# Swap by swap: a nanobody against a PTS transporter subunit

The target is the PTS lactose/cellobiose transporter subunit IIA from Clostridium innocuum.

Target sequence: MDDEIVECSMDMILNAGNARNACFQALEKMKDFSFCEAAELLEQAKQNILKSHQAHTGYMQKSIQQEQNEYCVLFAHAQDTLMTINTEINLTGYMMDIFRHYDERIRQLEAVIEKG

Starting nanobody, numbered sequentially rather than by an antibody scheme: QVQLVESGGGLVQAGGSLRLSCTASGYISDIEFAAWYRQAPGKERELVAAIARSGITVYADSVKGRFTISRDNTKNTVSLQMDSLKPEDTAVYYCNAAVFVIRENQYGKFWGQGTQVTVSS

A model of the two together, with the target as the first chain:
Amino acid sequence: MDDEIVECSMDMILNAGNARNACFQALEKMKDFSFCEAAELLEQAKQNILKSHQAHTGYMQKSIQQEQNEYCVLFAHAQDTLMTINTEINLTGYMMDIFRHYDERIRQLEAVIEKG
Amino acid sequence: QVQLVESGGGLVQAGGSLRLSCTASGYISDIEFAAWYRQAPGKERELVAAIARSGITVYADSVKGRFTISRDNTKNTVSLQMDSLKPEDTAVYYCNAAVFVIRENQYGKFWGQGTQVTVSS
């Protein structure tokens, strides 16, 4: 087994895991309507998932150049993990936009009611 | 401080067995990925076996069928059962792991100090 594919898989999993952790923290901040903090945490998630993507792409390009297509179950697992978490991050971004806009509308309605 | 502590190394005759353990200590909650490496005198460090949280394992060709990597989530321990040992297995064995560090609220990657395995003929 090529040590490089296993090490790449480890890096992909580690960086994707930290991305997911930041993404979940962003969701927790959204529950408290802390959208500025949520956006910062989501940006951290994107930075971590980018590191995972870079490791994946670098190994894939090297593998194609060397015409080696050895199957590695661990690498396949790392790919699934990376792609799943990337989707979670993208969906969290959309949820943040939606809930921020609704929070703004609710705050405007609350202000009208208090003046009444 | 997070530390990986290896144990179980020693001297054994060819054909014998040893069980290495790597325990993550400190303010930690989980091991996401772990691997055993080894380095013989005059050689480069090489991967021996790795295990992910999912239970997926990989092995170097030279140890397949003889070594078994496993993990115990309740003790934050990763083990390497080494059977049918050969003189060629003589090396310092190192644990490498991705560990969730509670104080940092992140995974970090750590190395152990190494444990000597010597297989006499």

All structures and binding effects here come from computation, not measurement.

## Ser54Asn/Lys109His

The starting nanobody is the first template, the design on which candidates are built and against which they are judged. Its Ser54, in CDR2, grazes target His77. Lys109, in CDR3, rests on target Met10 and forms a salt bridge with Asp11.

Incorporating Ser54Asn/Lys109His is predicted to leave affinity about the same, so the template stays. Asn54 hydrogen-bonds to target His77, while His109 loses the salt bridge. The gain and loss may cancel.

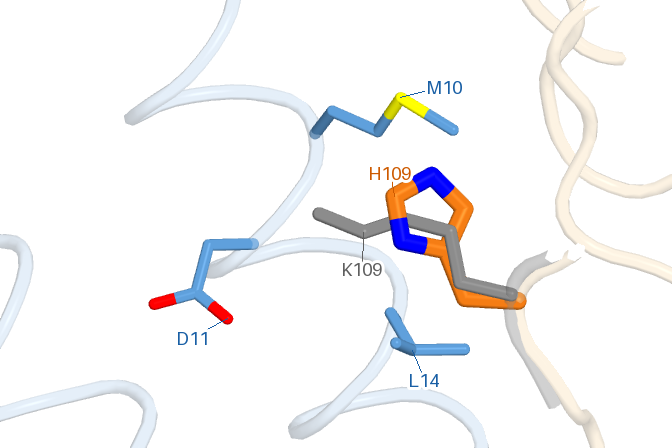
Lys109His, with the old side chain gray, the new one orange, and target Met10, Asp11 and Leu14 blue. The close-ups each come from a single predicted structure, whose polar contacts are dashed; a bond that most other predictions lack is treated as absent in the text.

## Ala98Thr/Asn105Leu

In CDR3, Ala98 sits against target Leu14, and Asn105 makes a backbone hydrogen bond to target Asn21 and a further hydrogen bond to Gln25.

Relative to the template, this candidate is a far poorer predicted binder and is dropped. It cannot be placed reliably on the target. Leucine's inability to hydrogen-bond through its side chain may matter, but either swap could be responsible.

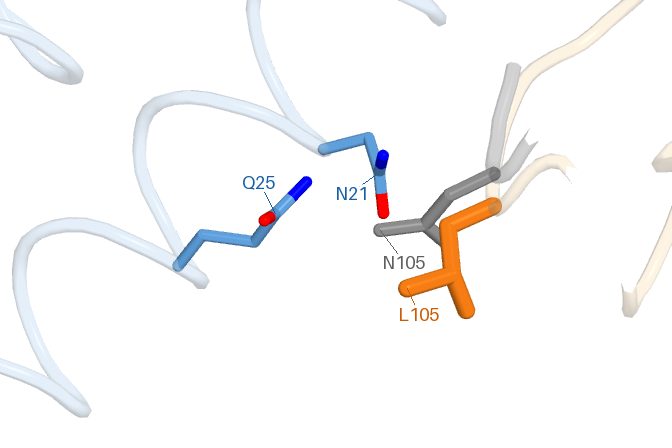
Asn105Leu beside target Asn21 and Gln25.

## Ala35Val/Phe100Val

Ala35 in CDR1 just reaches target Met10, and Phe100 in CDR3 brushes target Asn21.

In this variant the modelled interaction is weakened, and the template stands. Val35 meets target Val6 and binder Phe33 gains target Ser9, but Val100 has no stable contact and binder Asn105 loses its bond to target Gln25. Perhaps the phenylalanine helps hold CDR3 in shape.

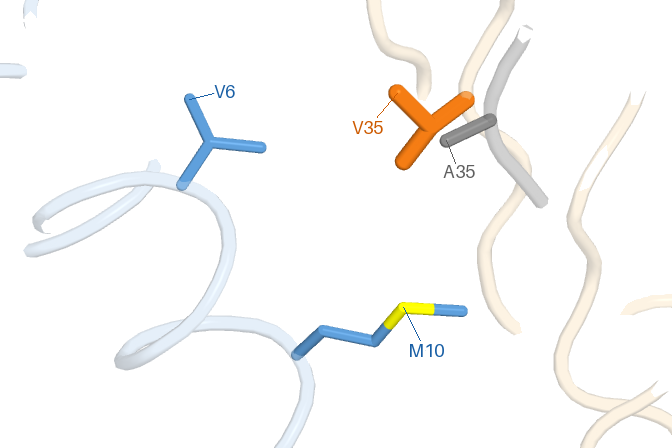
Ala35Val with target Val6 and Met10.

## Ile56Phe/Phe100Ser

Ile56 in CDR2 nestles against target Val73, Leu74 and His77, while Phe100 lies at the interface's edge.

With these swaps, binding drops sharply, per the model, and neither is kept. No dependable complex emerges to explain why. Both candidates that replace Phe100 fare poorly, consistent with a supporting role, though neither isolates it.

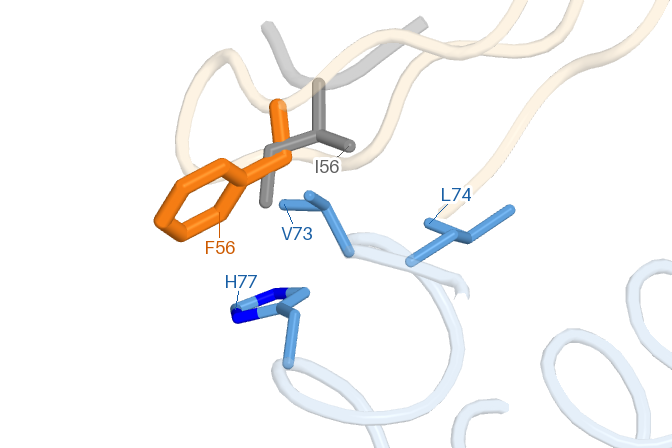
Ile56Phe with target Val73, Leu74 and His77.

## Thr57Ile/Tyr107Phe

Thr57 in CDR2 has no lasting target contact. Tyr107 in CDR3 covers target Leu14, Gly17 and Asn18, with a backbone hydrogen bond to Asn18.

If these swaps are made, the nanobody is expected to bind about equally well, leaving the template unchanged. Phe107 keeps the same contacts and Ile57 gains none, suggesting that the tyrosine hydroxyl is dispensable.

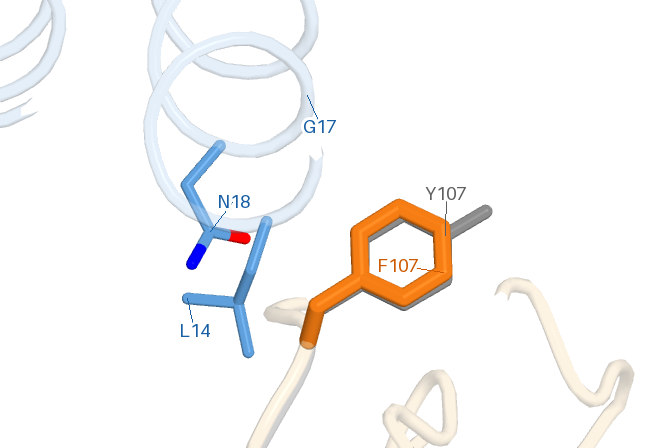
Tyr107Phe with target Leu14, Gly17 and Asn18.

## Tyr59Trp/Gly108Pro

Tyr59 in CDR2 skims target Met1, and Gly108 in CDR3 skims target Leu14.

Given this pair, the model expects greatly diminished binding, and the template stays. No reliable arrangement is found. Proline may forbid a backbone shape that glycine allows, or tryptophan may be too bulky.

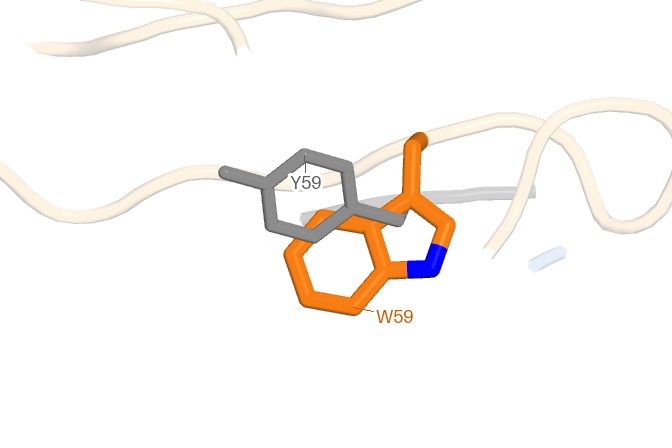
Tyr59Trp, with no target residue near enough to draw.

## Arg53Asn/Ala98Val

Arg53 in CDR2 makes no consistent contact, and Ala98 offers only a methyl group to target Leu14.

Incorporating Arg53Asn/Ala98Val is predicted to boost affinity, and this candidate becomes the template. Val98 reaches both Met10 and Leu14 on the target, and binder Phe33 picks up target Ser9. Fuller hydrophobic packing is a plausible cause, although removing arginine's charge could also help, even with Asn53 making no steady contact.

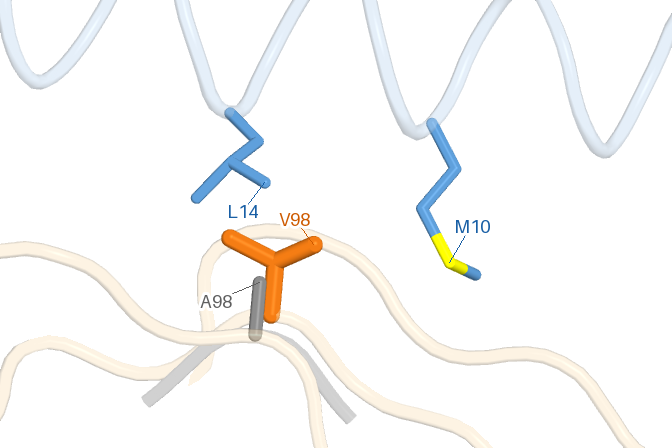
Ala98Val beside target Met10 and Leu14.

## Gly55Ile/Ile56Leu

In CDR2, Gly55 has no regular partner, while Ile56 touches target Val73, Leu74 and His77.

Relative to the template, these swaps make a better predicted binder, and both are carried forward. Leu56 keeps target Val73 and His77 but gives up Leu74, and Ile55 forms no steady contact. The contacts do not explain the gain.

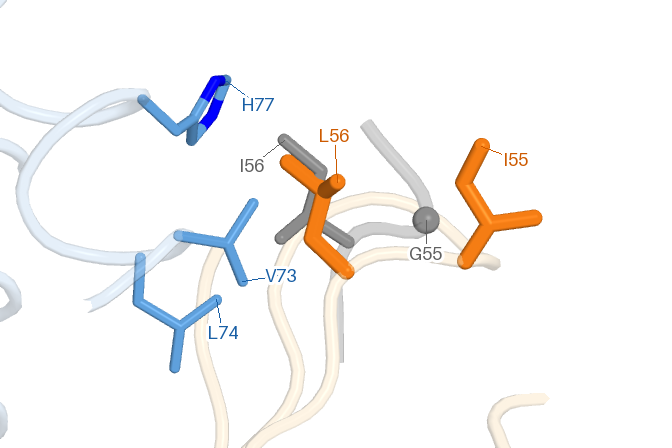
Gly55Ile/Ile56Leu with target Val73, Leu74 and His77.

## Thr57Ile/Tyr107Phe revisited

In the present template, Thr57 grazes target Val73 and Leu74, and Tyr107 lies over target Gly17 and Asn18.

In this variant the computed interaction is again roughly preserved, and the template is retained. Both new residues reproduce the old contacts, including the backbone bond from position 107 to target Asn18, which needs no side-chain hydroxyl.

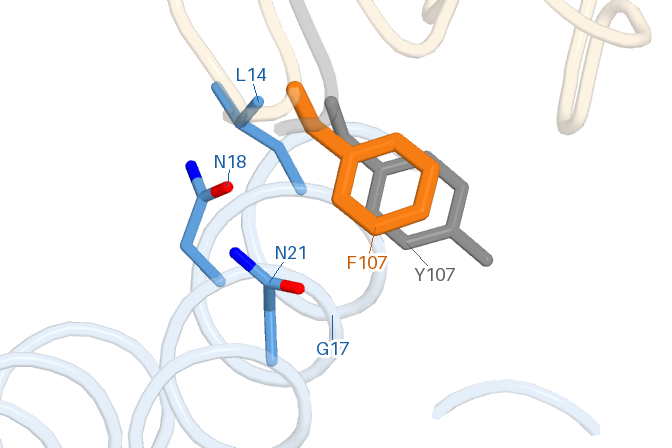
Tyr107Phe with target Leu14, Gly17, Asn18 and Asn21.

## Phe33Tyr/Ala52Val

Phe33 in CDR1 sits among target Val6, Ser9, Met10 and Leu74. Ala52 in CDR2 lightly touches target Leu74 and His77.

With this pair, modelled binding drops, so it is set aside. Yet Tyr33 hydrogen-bonds to the backbone of target Val6, Val52 presses on target Leu74 and His77, and binder Asn53 bonds to that histidine. Burying a hydroxyl or crowding position 52 may cost more than these contacts repay.

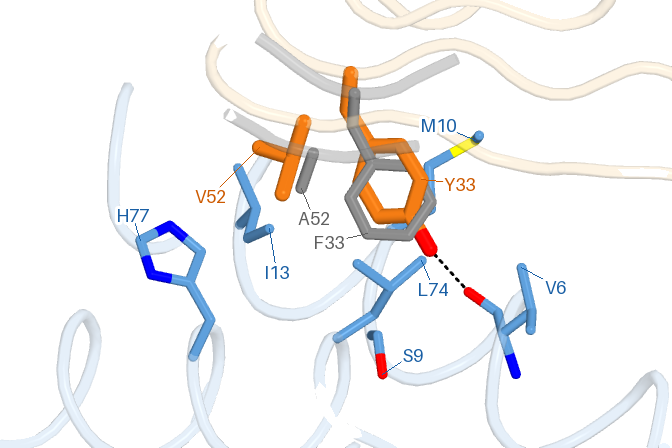
Phe33Tyr/Ala52Val among target Val6, Ser9, Met10, Ile13, Leu74 and His77.

## Leu56Phe/Tyr107Val

Leu56 leans on target Val73 and His77, and Tyr107 on target Gly17 and Asn18.

If both are swapped, the nanobody is predicted to bind worse, and the template stays. The contacts persist and Val107 even adds target Leu14, so they offer no clear explanation. Valine may cover the surface at glycine less well than a flat ring, or phenylalanine may fit position 56 poorly.

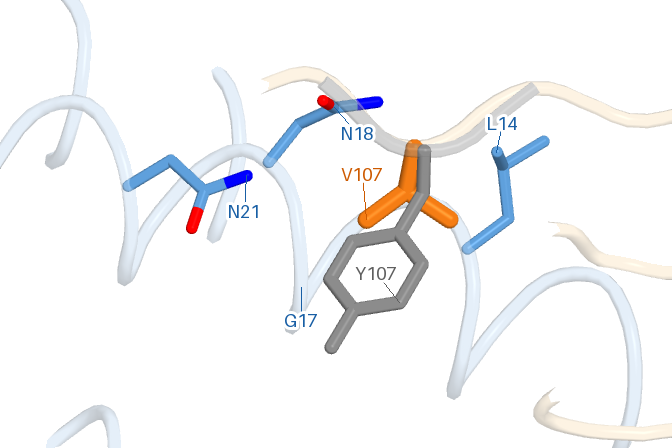
Tyr107Val with target Leu14, Gly17, Asn18 and Asn21.

## Phe33Met/Val58Tyr

Phe33 occupies the patch around target Met10, while Val58 in CDR2 touches target Met1 and Leu74.

Given these swaps, the model expects essentially unaltered binding, and neither is adopted. Met33 contacts target Ser9, Met10, Ile13 and Leu74. Tyr58 hydrogen-bonds to target Asp2 and lies against Val6, Cys72 and Leu74. Flexible, nonpolar methionine may stand in for the ring, or tyrosine may offset a loss.

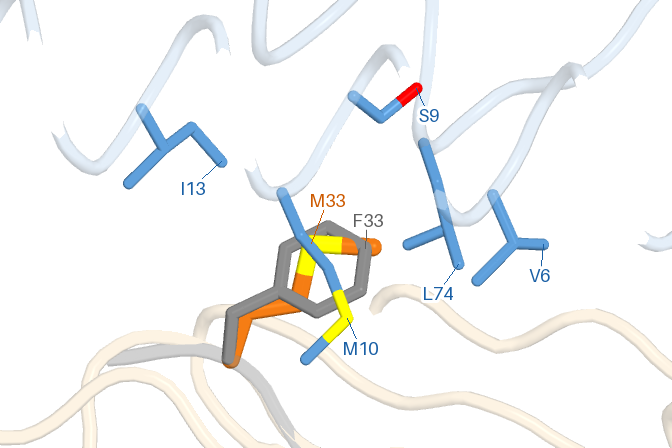
Phe33Met among target Val6, Ser9, Met10, Ile13 and Leu74.

## Leu56Ile/Val98Leu

Leu56 contacts target Val73 and His77, and Val98 contacts target Met10 and Leu14.

Incorporating Leu56Ile/Val98Leu makes little difference to predicted affinity, so the template holds. Ile56 regains target Leu74 and Leu98 adds target Ile13, while binder Val58 loses target Met1. The swaps may each be neutral or may offset one another.

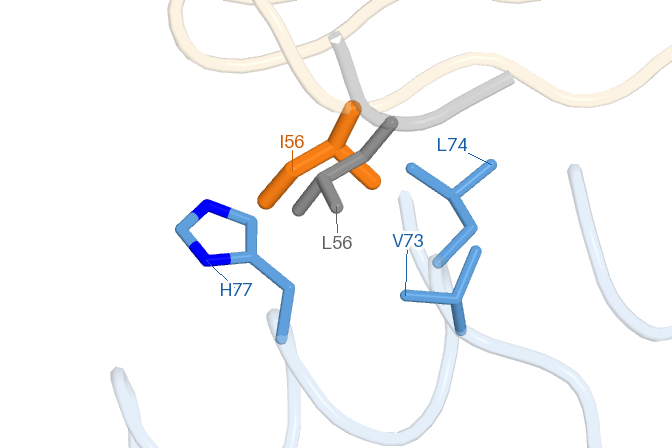
Leu56Ile with target Val73, Leu74 and His77.

## Ala50His/Val58Asp

In CDR2, Ala50 brushes target Val6 and Leu74, and Val58 rests on target Met1 and Leu74.

Relative to the template, this is a much poorer predicted binder and is discarded. His50 meets target Met1, Val6 and Leu74, but Asp58 loses that leucine and binder Phe33 loses target Ser9. Likely causes are a charge beside a nonpolar patch, crowding by histidine, or both.

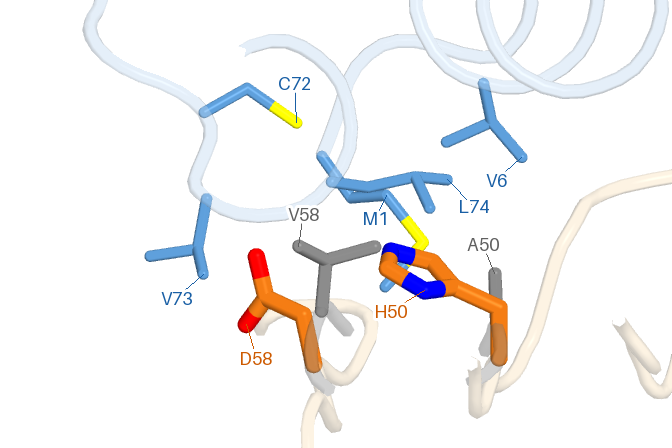
Ala50His/Val58Asp with target Met1, Val6, Cys72, Val73 and Leu74.

## Asn53Tyr/Tyr59Pro

Asn53 makes glancing contact with target His77, as Tyr59 does with target Met1.

In this variant the predicted interaction is weakened, and the template remains. Tyr53 settles against target His77 and binder Ala50 against target Val6, while Pro59 has no stable contact. Proline, which lacks a backbone amide hydrogen, may disturb the local strand.

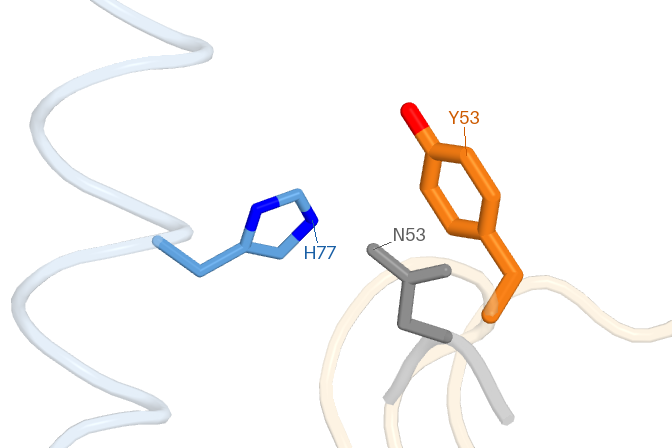
Asn53Tyr beside target His77.

## Ile28Val/Ala52Thr

Ile28 in CDR1 has no steady partner, and Ala52 lies just within reach of target Leu74 and His77.

With these swaps, binding falls, per the model, and neither is kept. Thr52 presses on target His77, while Val28 stays unengaged. As with valine, a branched side chain may be too large at position 52, though neither is tested alone.

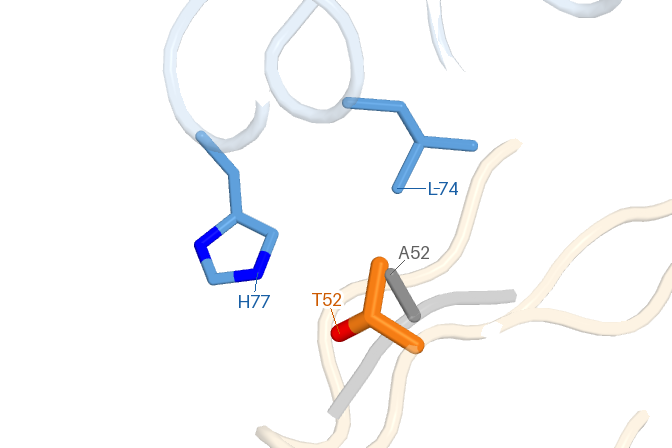
Ala52Thr beside target Leu74 and His77.

## Val98Leu/Tyr107Trp

Val98 meets target Met10 and Leu14, while Tyr107 covers target Gly17 and Asn18 farther along the helix.

If these swaps are made, the nanobody is expected to bind better, and the candidate becomes the template. Leu98 adds target Ile13, Trp107 keeps the tyrosine's contacts, and binder Leu47 loses target Met1. Since Val98Leu brings no net gain alongside Leu56Ile, the broader tryptophan ring may contribute, alone or together with leucine.

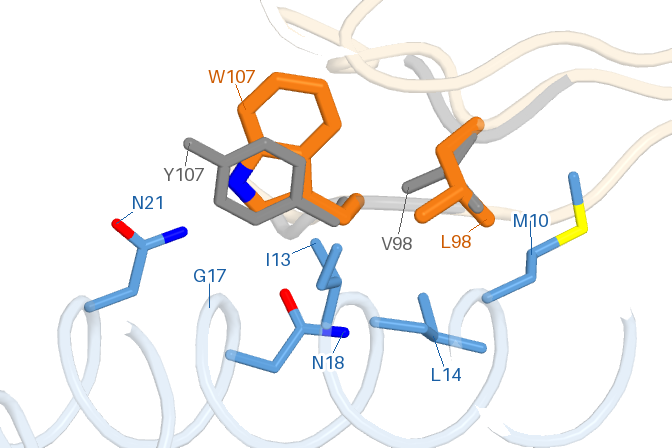
Val98Leu/Tyr107Trp with target Met10, Ile13, Leu14, Gly17, Asn18 and Asn21.

## Leu98Ile/Lys109Arg

Leu98 spans target Met10, Ile13 and Leu14. Lys109 lies on target Met10 and pairs with Asp11.

Given these swaps, the model expects diminished binding, so the template stays. Arg109 adds a salt bridge to target Glu7, and binder Tyr37 hydrogen-bonds there too. However, Ile98 loses target Ile13 and binder Asn96 loses target Met10. The lost packing may outweigh polar gains, which must compete with water.

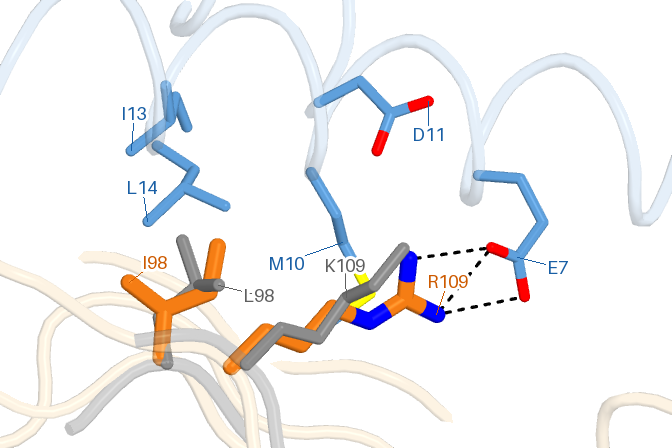
Leu98Ile/Lys109Arg with target Glu7, Met10, Asp11, Ile13 and Leu14.

## What this target wants

The best design overall is the Val98Leu/Tyr107Trp candidate, which differs from the start by Arg53Asn/Gly55Ile/Ile56Leu/Ala98Leu/Tyr107Trp. It is predicted to bind far better than the starting nanobody, with a confidently modelled interface.

Final sequence: QVQLVESGGGLVQAGGSLRLSCTASGYISDIEFAAWYRQAPGKERELVAAIANSILTVYADSVKGRFTISRDNTKNTVSLQMDSLKPEDTAVYYCNALVFVIRENQWGKFWGQGTQVTVSS

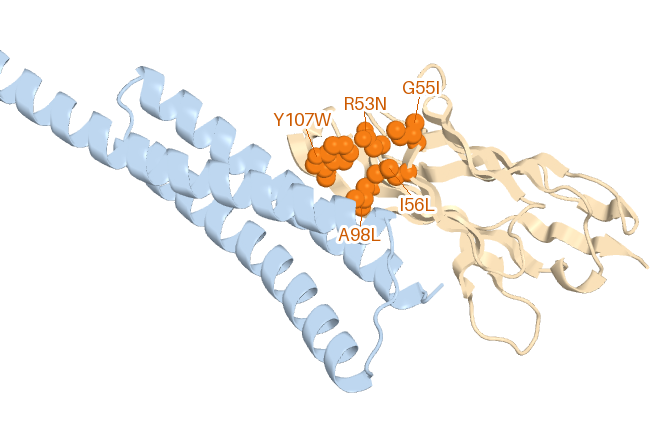
The final complex, with the target pale blue, the binder pale orange and the side chains that differ from the start as orange spheres.

The predictions favor nonpolar coverage of the target helix from Val6 to Leu14 and of the neighboring Val73, Leu74 and His77. On the binder, that means phenylalanine or possibly methionine at 33, leucine at 98, an aliphatic residue such as leucine at 56, and valine or possibly tyrosine at 58. An aromatic residue at 107, tryptophan in the best design, covers target Gly17 and Asn18.

Around this core, the favored design keeps backbone hydrogen bonds from binder Leu47, Asn105 and Trp107 to target Asp3, Asn21 and Asn18, respectively, and the salt bridge from Lys109 to target Asp11.

The predictions disfavor candidates with branched residues at binder position 52, phenylalanine at 56, histidine at 50 together with aspartate at 58, proline at 59 or 108, or replacements for Phe100 or Asn105. Because the swaps come in pairs, each warning is provisional. Added contacts alone, even hydrogen bonds and salt bridges, do not ensure better predicted binding.